# Antibody Fv swaps against an ABM domain-containing protein

Target sequence: MISIVTKWWHVEGRRDEAVAALKDLVEQVKKGEPDTYMYCLHTAVVDGSLPPPTRNEVIFVGAWKDRKAFDDHRDGKLFQDWLAQHLHLFVQNGGKLYVSAEFADRFTGFVRGEAIGTV

Starting Fv, numbered sequentially along each chain: VH: EVQLVQSGAEVKKPGASVKVSCKASGYTFLDYAIHWVRQAPGQGLEWIGGIDPDDGYTKYRQKFQGRVTMTADTSTSTVYMELSSLRSEDTAVYYCARLLNDGGWFGGTLFLDVWGQGTLVTVSS VL: DVQVTQSPSSLSASVGDRVTITCRSSQSLYNALKGNGLSWYLHKPGKAPQLLIYEASKRASGVPDRFSGSGSGTDFTLTISSLQPEDFATYYCMQNRHLPYTFGQGTKVEIK

Computed backbone of the complex, before any changes:
């Protein structure tokens, strides 16, 4: 099981468009990628911790069956077509999506299927 | 200082197997994948596959699936490529190369920045 | 499999000439996370291939600035602005956007 946490940054002033595009992405992945097990997007909660999150930050939590399933998502037509269409809504580095990523192997834990739903 | 040193030339009969070694030095072995490319006489370059020594994850070109096995020995910083059921068409120079990824699994560019010296494998009866 | 076709297959040139080699892919090599998955290699008989250009246009460490790469999507170019004696070799492009990774058939650059 491969898990990731990533941060994306939408372009200032384009939040509603970015959120709408991300909601569409989530629905496409849910329908089209049976080996993508978790695909959840979050805005940061500002609680006084340092360093504070930025206002345009989007926090992505995902999980895949294995490394092949992750590679298929990252490089596949579904995600790449969506990203090419919407890249202008997100902060870029050298014409590529600016993203930070943390990869993890789950060594323990659980997910309650009935407690996890679509927002 | 980064080097990949391969084992010496091999002469094999059809139906045999060959195991080529690729010893890495001058960098952190677990941080980079090793890929294999071959060149048959009078031909261009052909990608075979690769291994990530960190978790043992492999990718093989479909035509080699079932005949090729790549392994990594972290204690000696060495990758091995074994090709079985050899045919005369497998006569080639086999190269290992380090796959550099300057943005990790999620992003970044993939390229073969350091190559081994090559290993000639000759398959003849 | 993604086909990558180089043009020309061979050329003859003199020292000091400007040389242009093209690489055309049967599918787009663009990845919005990784850029264009296209690299260029130099190969001389009896030696290992040598990386020249990665991500279509980025020069590898130690590669002279007479080598440049350009292009995006399906069409890519390697340019040698002033050919030197050591540049007579076979040049390969490689795509790494799609599995399996594939090389062009090569372009042999020979002394005129």

All structures and outcomes here were computed, not measured in an experiment.

## Tyrosine in place of heavy Phe106, histidine in place of light Glu55

In CDR-H3, heavy Phe106 sat against target Ile4, Thr6, Phe70, Val99, Ala101 and Phe103. In CDR-L2, light Glu55 formed a salt bridge with target Lys96.

This candidate was a far poorer predicted binder than the starting baseline and could not be placed reliably on the target. Losing the salt bridge was a plausible cause, though this pair alone could not separate the swaps.

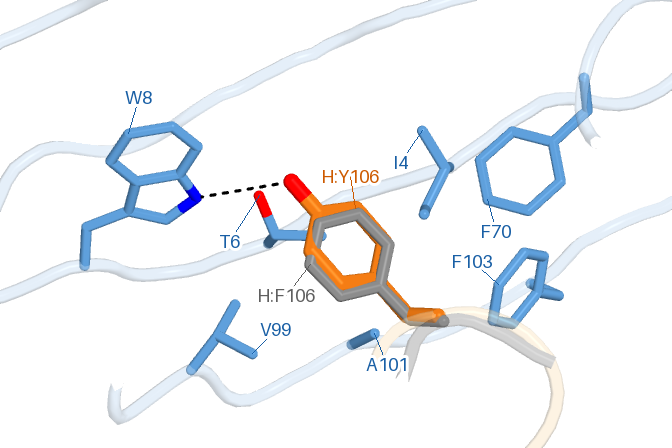
Tyrosine (orange) in place of heavy Phe106 (gray), with target residues including Ile4, Phe70 and Phe103 in blue. Only one of the repeated predictions is pictured each time, with dashes for its possible hydrogen bonds; the text goes by what most predictions agree on, which may be fewer bonds.

## Glutamate in place of heavy Trp105, tyrosine in place of heavy Phe106

Heavy Trp105 touched target Ile2, Arg67 and Phe103, and its backbone hydrogen-bonded to target Arg74. Beside it, heavy Phe106 covered the largely hydrophobic patch around target Phe70.

The calculation strongly disfavored the pair, and no dependable binding mode emerged. Putting a charge where a large ring had met nonpolar side chains may have been costly.

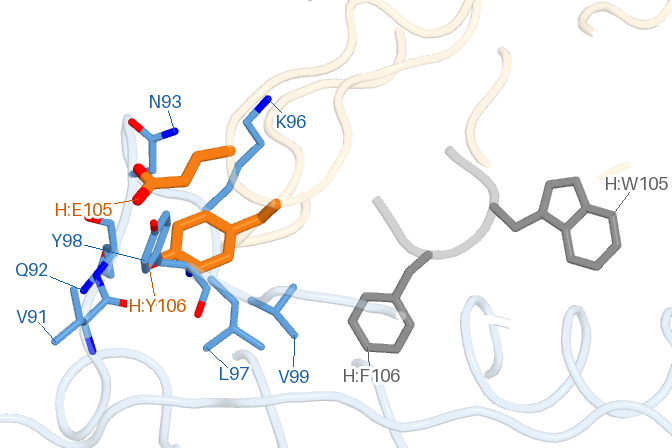
Heavy Glu105 and Tyr106 overlaid on the earlier pose, with target residues including Lys96, Leu97 and Val99.

## Tyrosine in place of heavy Phe106

Here only heavy Phe106, the ring on that hydrophobic patch, was changed. The candidate was a better predicted binder and became the baseline.

Tyrosine kept the same partners, while light Asn31 stopped packing against target Gln80, so the contacts did not explain the gain. The result did clarify the earlier pairs: with tyrosine present, light His55 and heavy Glu105 were each enough to cause a large drop.

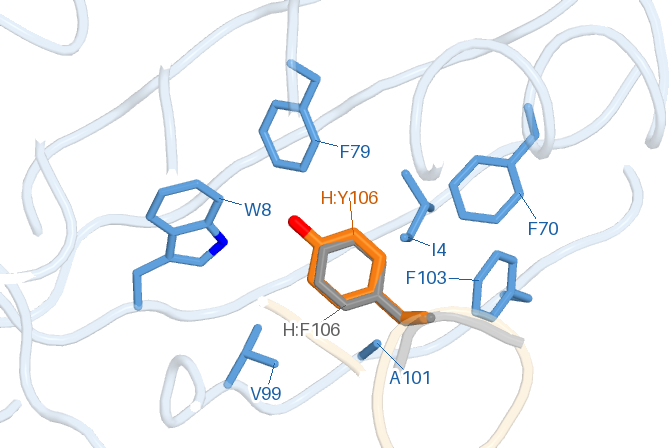
Tyrosine in place of heavy Phe106, with target residues including Trp8, Phe70 and Phe103.

## Arginine in place of light Lys34

Light Lys34, in CDR-L1, rested against target Arg74 despite their shared positive charge. The calculation was essentially indifferent to this swap, so the baseline kept lysine.

Arginine preserved both the contact and the like-charge pairing, probably explaining the tie. Elsewhere, heavy Tyr57 picked up a contact with target Lys68.

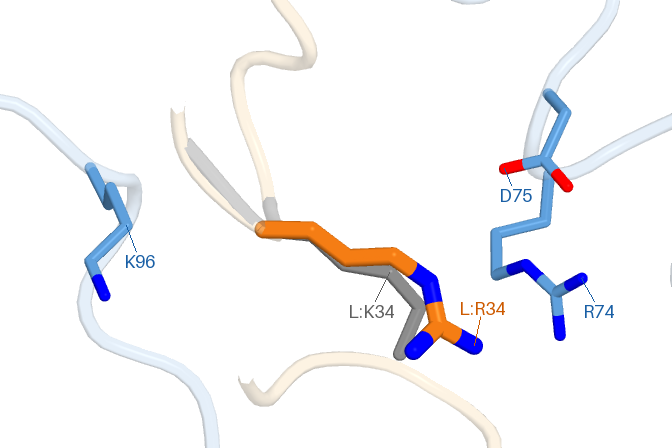
Arginine in place of light Lys34, with target Arg74, Asp75 and Lys96.

## Asparagine in place of heavy Asp55

Heavy Asp55, in CDR-H2, made a salt bridge with target Arg67. Swapping it gave a much poorer predicted binder, which was set aside.

Its position on the target was uncertain. Because asparagine is nearly the same size as aspartate but neutral, the negative charge was probably what mattered.

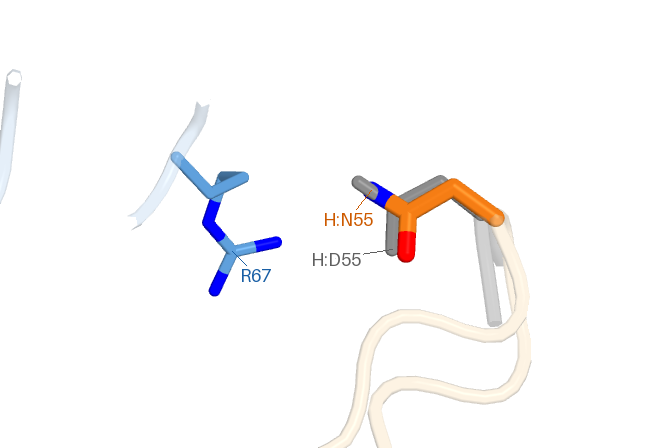
Asparagine in place of heavy Asp55, overlaid on the earlier pose with target Arg67.

## Arginine in place of heavy Tyr57, tryptophan in place of light Tyr30, asparagine in place of light Arg97

Heavy Tyr57 lay against target Arg67 and hydrogen-bonded to target Asp71. Light Tyr30 and Arg97 hydrogen-bonded to the target backbone at Gly95 and Asp75, respectively.

The trio was heavily disfavored by the calculation and yielded no trustworthy complex. The new arginine may have repelled target Arg67, or the light-chain swaps may have broken hydrogen bonds, but no single cause was isolated.

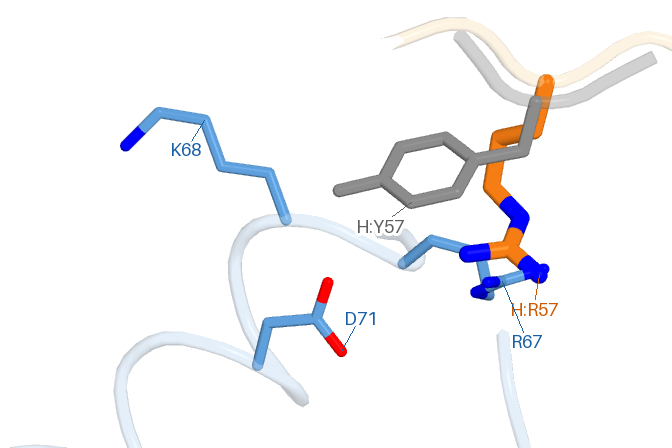
Arginine in place of heavy Tyr57, overlaid on the earlier pose with target Arg67, Lys68 and Asp71.

## Tyrosine in place of heavy Asp52, phenylalanine in place of heavy Tyr106

Heavy Asp52 also formed a salt bridge with target Arg67, while heavy Tyr106 occupied the hydrophobic patch. This candidate was a far poorer predicted binder than the baseline, with no settled orientation.

Returning to phenylalanine gave up an earlier gain, but the starting design had docked with that residue. Suspicion therefore fell mainly on replacing the small acid with a bulky neutral ring.

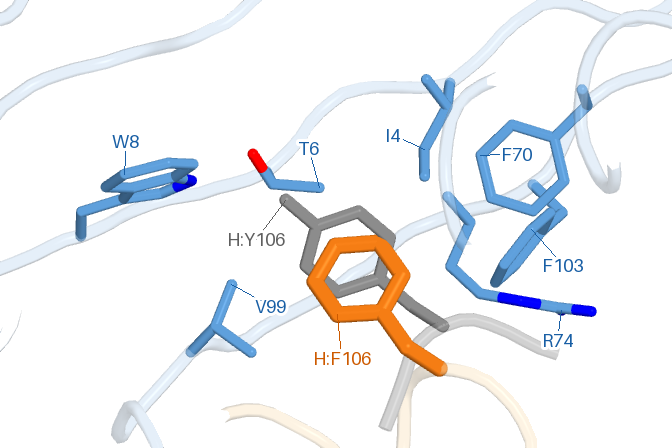
Phenylalanine in place of heavy Tyr106, with target residues including Ile4, Phe70 and Phe103.

## Leucine in place of both heavy Tyr106 and light Ala32

Heavy Tyr106 spanned the hydrophobic patch. Light Ala32 touched target Leu83, and its backbone hydrogen-bonded to target Gln80 and the backbone of target Leu97. The calculation disfavored this candidate, and the baseline stood.

Heavy Leu106 retained target Val99, Ala101 and Phe103 but lost Ile4, Thr6 and Phe70. Light Leu32 kept alanine's interactions and added target Ala84. Reduced coverage of the patch seemed a likely cost, although the swaps were not tested separately.

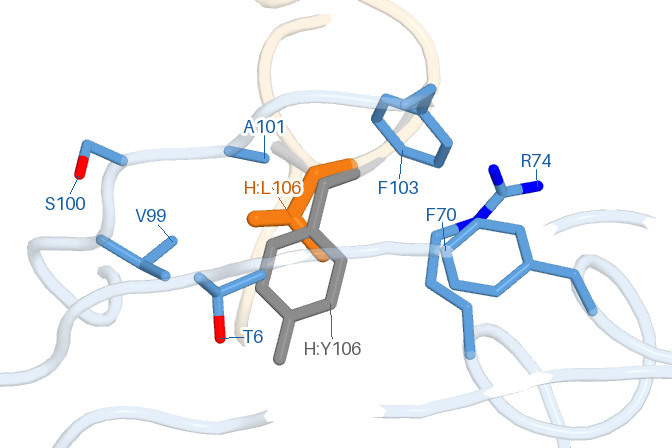
Leucine in place of heavy Tyr106, with target residues including Val99, Ala101 and Phe103.

## Threonine in place of light Glu55, glycine in place of light Arg97

Light Glu55 packed and formed a salt bridge with target Lys96, and light Arg97 reached from CDR-L3 to the backbone of target Asp75. The result was a much poorer predicted binder whose contacts could not be assigned.

Threonine cannot supply the negative charge, and glycine has no side chain to donate a hydrogen bond. Either loss could have contributed.

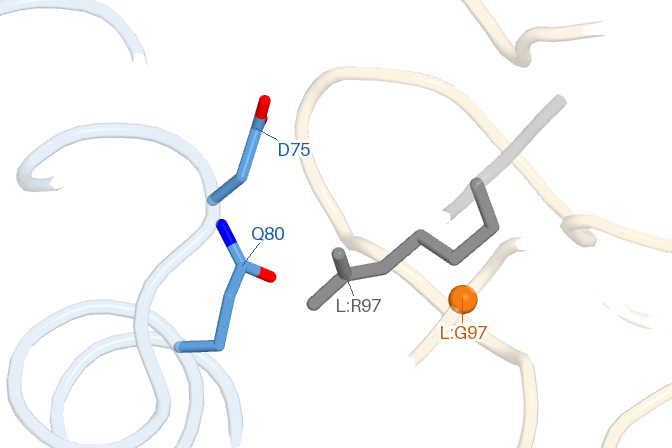
Glycine in place of light Arg97, with target Asp75 and Gln80.

## Tyrosine in place of heavy Asp52, phenylalanine in place of both heavy Tyr106 and light Leu33

Heavy Asp52 paired with target Arg67, and heavy Tyr106 sat on the hydrophobic patch. Light Leu33 nestled among target Arg74, Phe79, Leu83 and Leu97.

The calculation strongly disfavored the combination and found no convincing arrangement. The heavy-chain pair had already caused a large drop, so little could be learned about light Phe33.

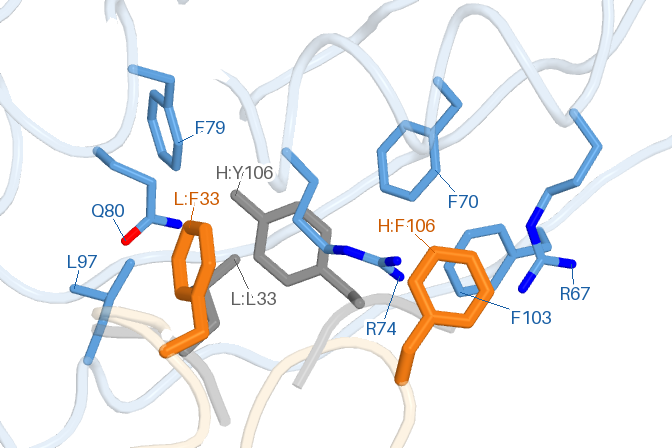
Phenylalanine in place of heavy Tyr106 and light Leu33, with target residues including Phe70, Phe79 and Leu97.

## Proline in place of light Ala32

Light Ala32 contacted target Leu83 and used its backbone to bond with target Gln80 and Leu97. With proline there, the Fv was a far poorer predicted binder and lacked a reliable pose.

Proline has no amide hydrogen and restricts backbone angles, so it probably disrupted that hydrogen bonding, which leucine had preserved.

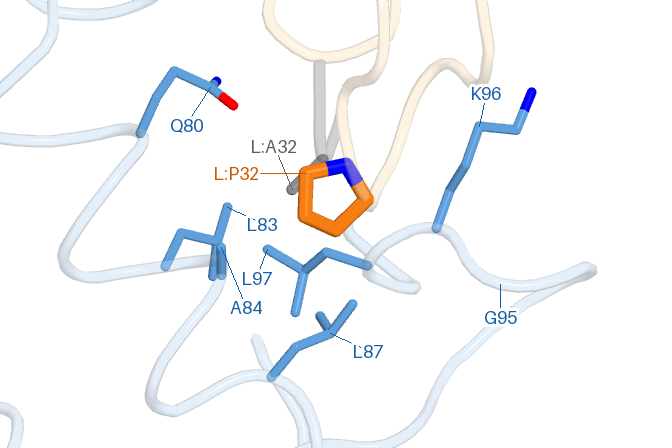
Proline in place of light Ala32, overlaid on the earlier pose with target residues including Gln80, Leu83 and Leu97.

## Proline in place of heavy Trp105

In the baseline, heavy Trp105 leaned on target Arg67 and Phe103, with a hydrogen bond from its backbone to target Arg74. This swap was sharply disfavored by the calculation, leaving the binding mode unresolved.

Proline may have distorted CDR-H3, but since glutamate also fared badly here, losing the broad indole ring was the simpler shared explanation.

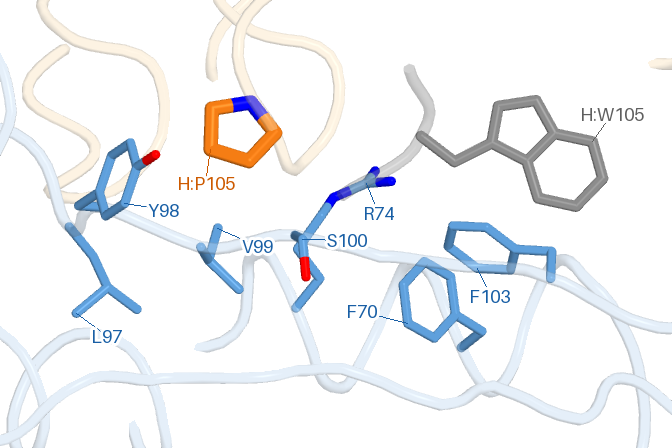
Proline in place of heavy Trp105, overlaid on the earlier pose with target residues including Phe70, Arg74 and Phe103.

## Valine in place of heavy Tyr106, aspartate in place of heavy Thr109

Heavy Tyr106 reached across the hydrophobic patch, whereas heavy Thr109 only grazed target Lys96. This candidate came out a much poorer predicted binder and could not be docked with confidence.

Valine was probably too short to stand in for the ring, though the added charge may also have hurt.

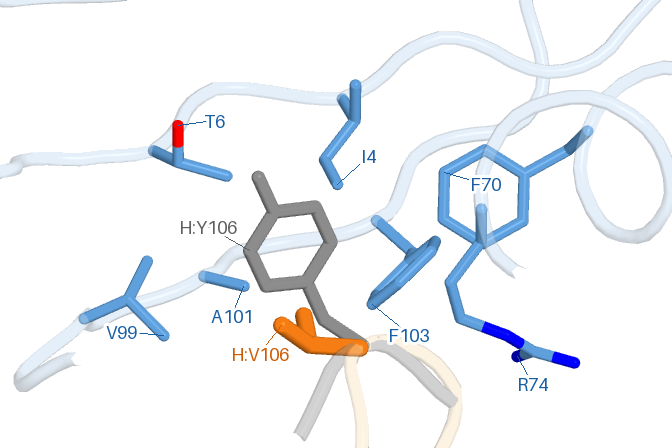
Valine in place of heavy Tyr106, with target residues including Ile4, Thr6 and Phe70.

## Histidine in place of both heavy Tyr32 and light Asn31, arginine in place of light Lys34

Heavy Tyr32, in CDR-H1, had no consistent target contact. Light Asn31 hydrogen-bonded to target Asp75 and Gln80, and light Lys34 lay against target Arg74. The calculation favored this candidate, and all three swaps entered the baseline.

Light His31 kept the hydrogen bonds and added packing against target Arg74 and Gln80. Heavy His32 made no steady contact, and light Arg34 behaved like lysine. Meanwhile, light Tyr30 lost its bond to target Gly95, and light Leu33 lost touch with target Phe79.

Since arginine alone had made little difference, the polar ring of light His31 was a plausible source of the gain, but an indirect effect of heavy His32 remained possible.

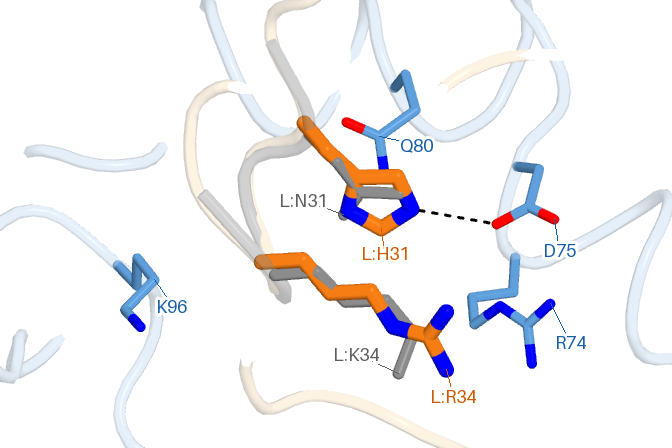
Histidine in place of light Asn31 and arginine in place of light Lys34, with target Arg74, Asp75, Gln80 and Lys96.

## Serine in place of heavy Gly107, leucine in place of light Gly37

Neither glycine, in CDR-H3 and CDR-L1 respectively, had a persistent target partner. Together the swaps gave a better predicted binder, and both were carried forward.

Heavy Ser107 only brushed target Val99, light Leu37 made no lasting contact, and light Tyr30 regained its bond to the backbone of target Gly95. These small changes did not clearly explain the gain. Replacing flexible glycines may have steadied the loops.

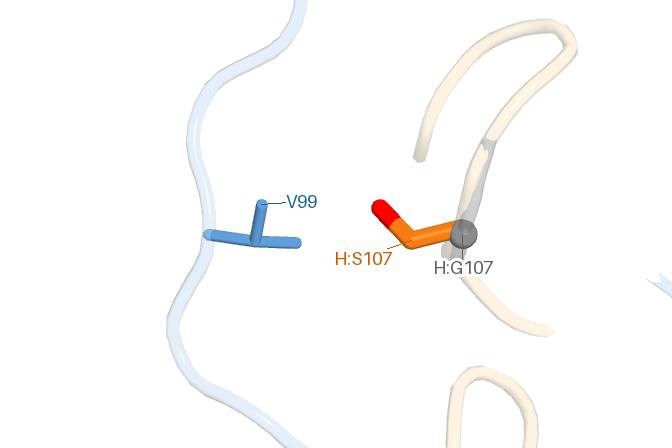
Serine in place of heavy Gly107, with target Val99.

## Isoleucine in place of heavy Tyr106, aspartate in place of light His31, leucine in place of light Ala32

Heavy Tyr106 still covered the hydrophobic patch. Light His31 now hydrogen-bonded to target Asp75 and rested on target Gln80, while light Ala32 engaged target Gln80, Leu83 and Leu97. The calculation strongly disfavored this candidate.

Heavy Ile106 reached only target Phe70, Ala101 and Phe103. Light Asp31 hydrogen-bonded to target Gln80 but put a negative charge beside target Asp75. Light Leu32 gained target Ala84 and lost the backbone bond to target Gln80, and heavy Trp105 regained target Ile2. Thinner packing and charge repulsion probably outweighed the additions, though no swap was isolated.

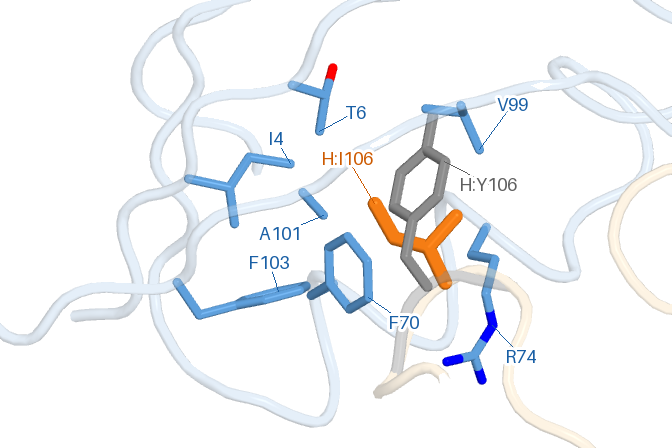
Isoleucine in place of heavy Tyr106, with target residues including Phe70, Ala101 and Phe103.

## The best design and what the predictions favored

The best design carried heavy His32, Tyr106 and Ser107 with light His31, Arg34 and Leu37. It was a far better predicted binder than the start, with moderate confidence in its modelled interface.

Final Fv: VH: EVQLVQSGAEVKKPGASVKVSCKASGYTFLDHAIHWVRQAPGQGLEWIGGIDPDDGYTKYRQKFQGRVTMTADTSTSTVYMELSSLRSEDTAVYYCARLLNDGGWYSGTLFLDVWGQGTLVTVSS VL: DVQVTQSPSSLSASVGDRVTITCRSSQSLYHALRGNLLSWYLHKPGKAPQLLIYEASKRASGVPDRFSGSGSGTDFTLTISSLQPEDFATYYCMQNRHLPYTFGQGTKVEIK

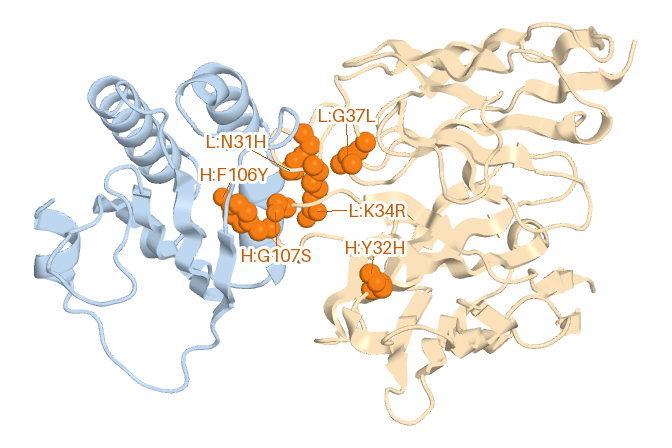
The final complex, with the target pale blue, the binder pale orange and side chains that differ from the start as orange spheres.

The predictions favored large aromatics in CDR-H3: heavy Trp105 against target Arg67 and Phe103, and heavy Tyr106 across the hydrophobic patch. Around them, they favored acids facing basic target residues, with heavy Asp55 and probably Asp52 needed at target Arg67, and light Glu55 at target Lys96.

In CDR-L1, the preferred design combined a hydrogen-bonding ring at light His31, an available backbone at light Ala32 and hydrophobic packing from light Leu33. It also kept the hydrogen bonds of heavy Tyr57 and light Tyr30 and Arg97, whose individual worth was untested.

The calculation argued against removing those acids, replacing heavy Trp105 with glutamate or proline, or putting proline in place of light Ala32. Less directly, from combined swaps, it argued against aliphatic replacements for heavy Tyr106 and an acid beside target Asp75.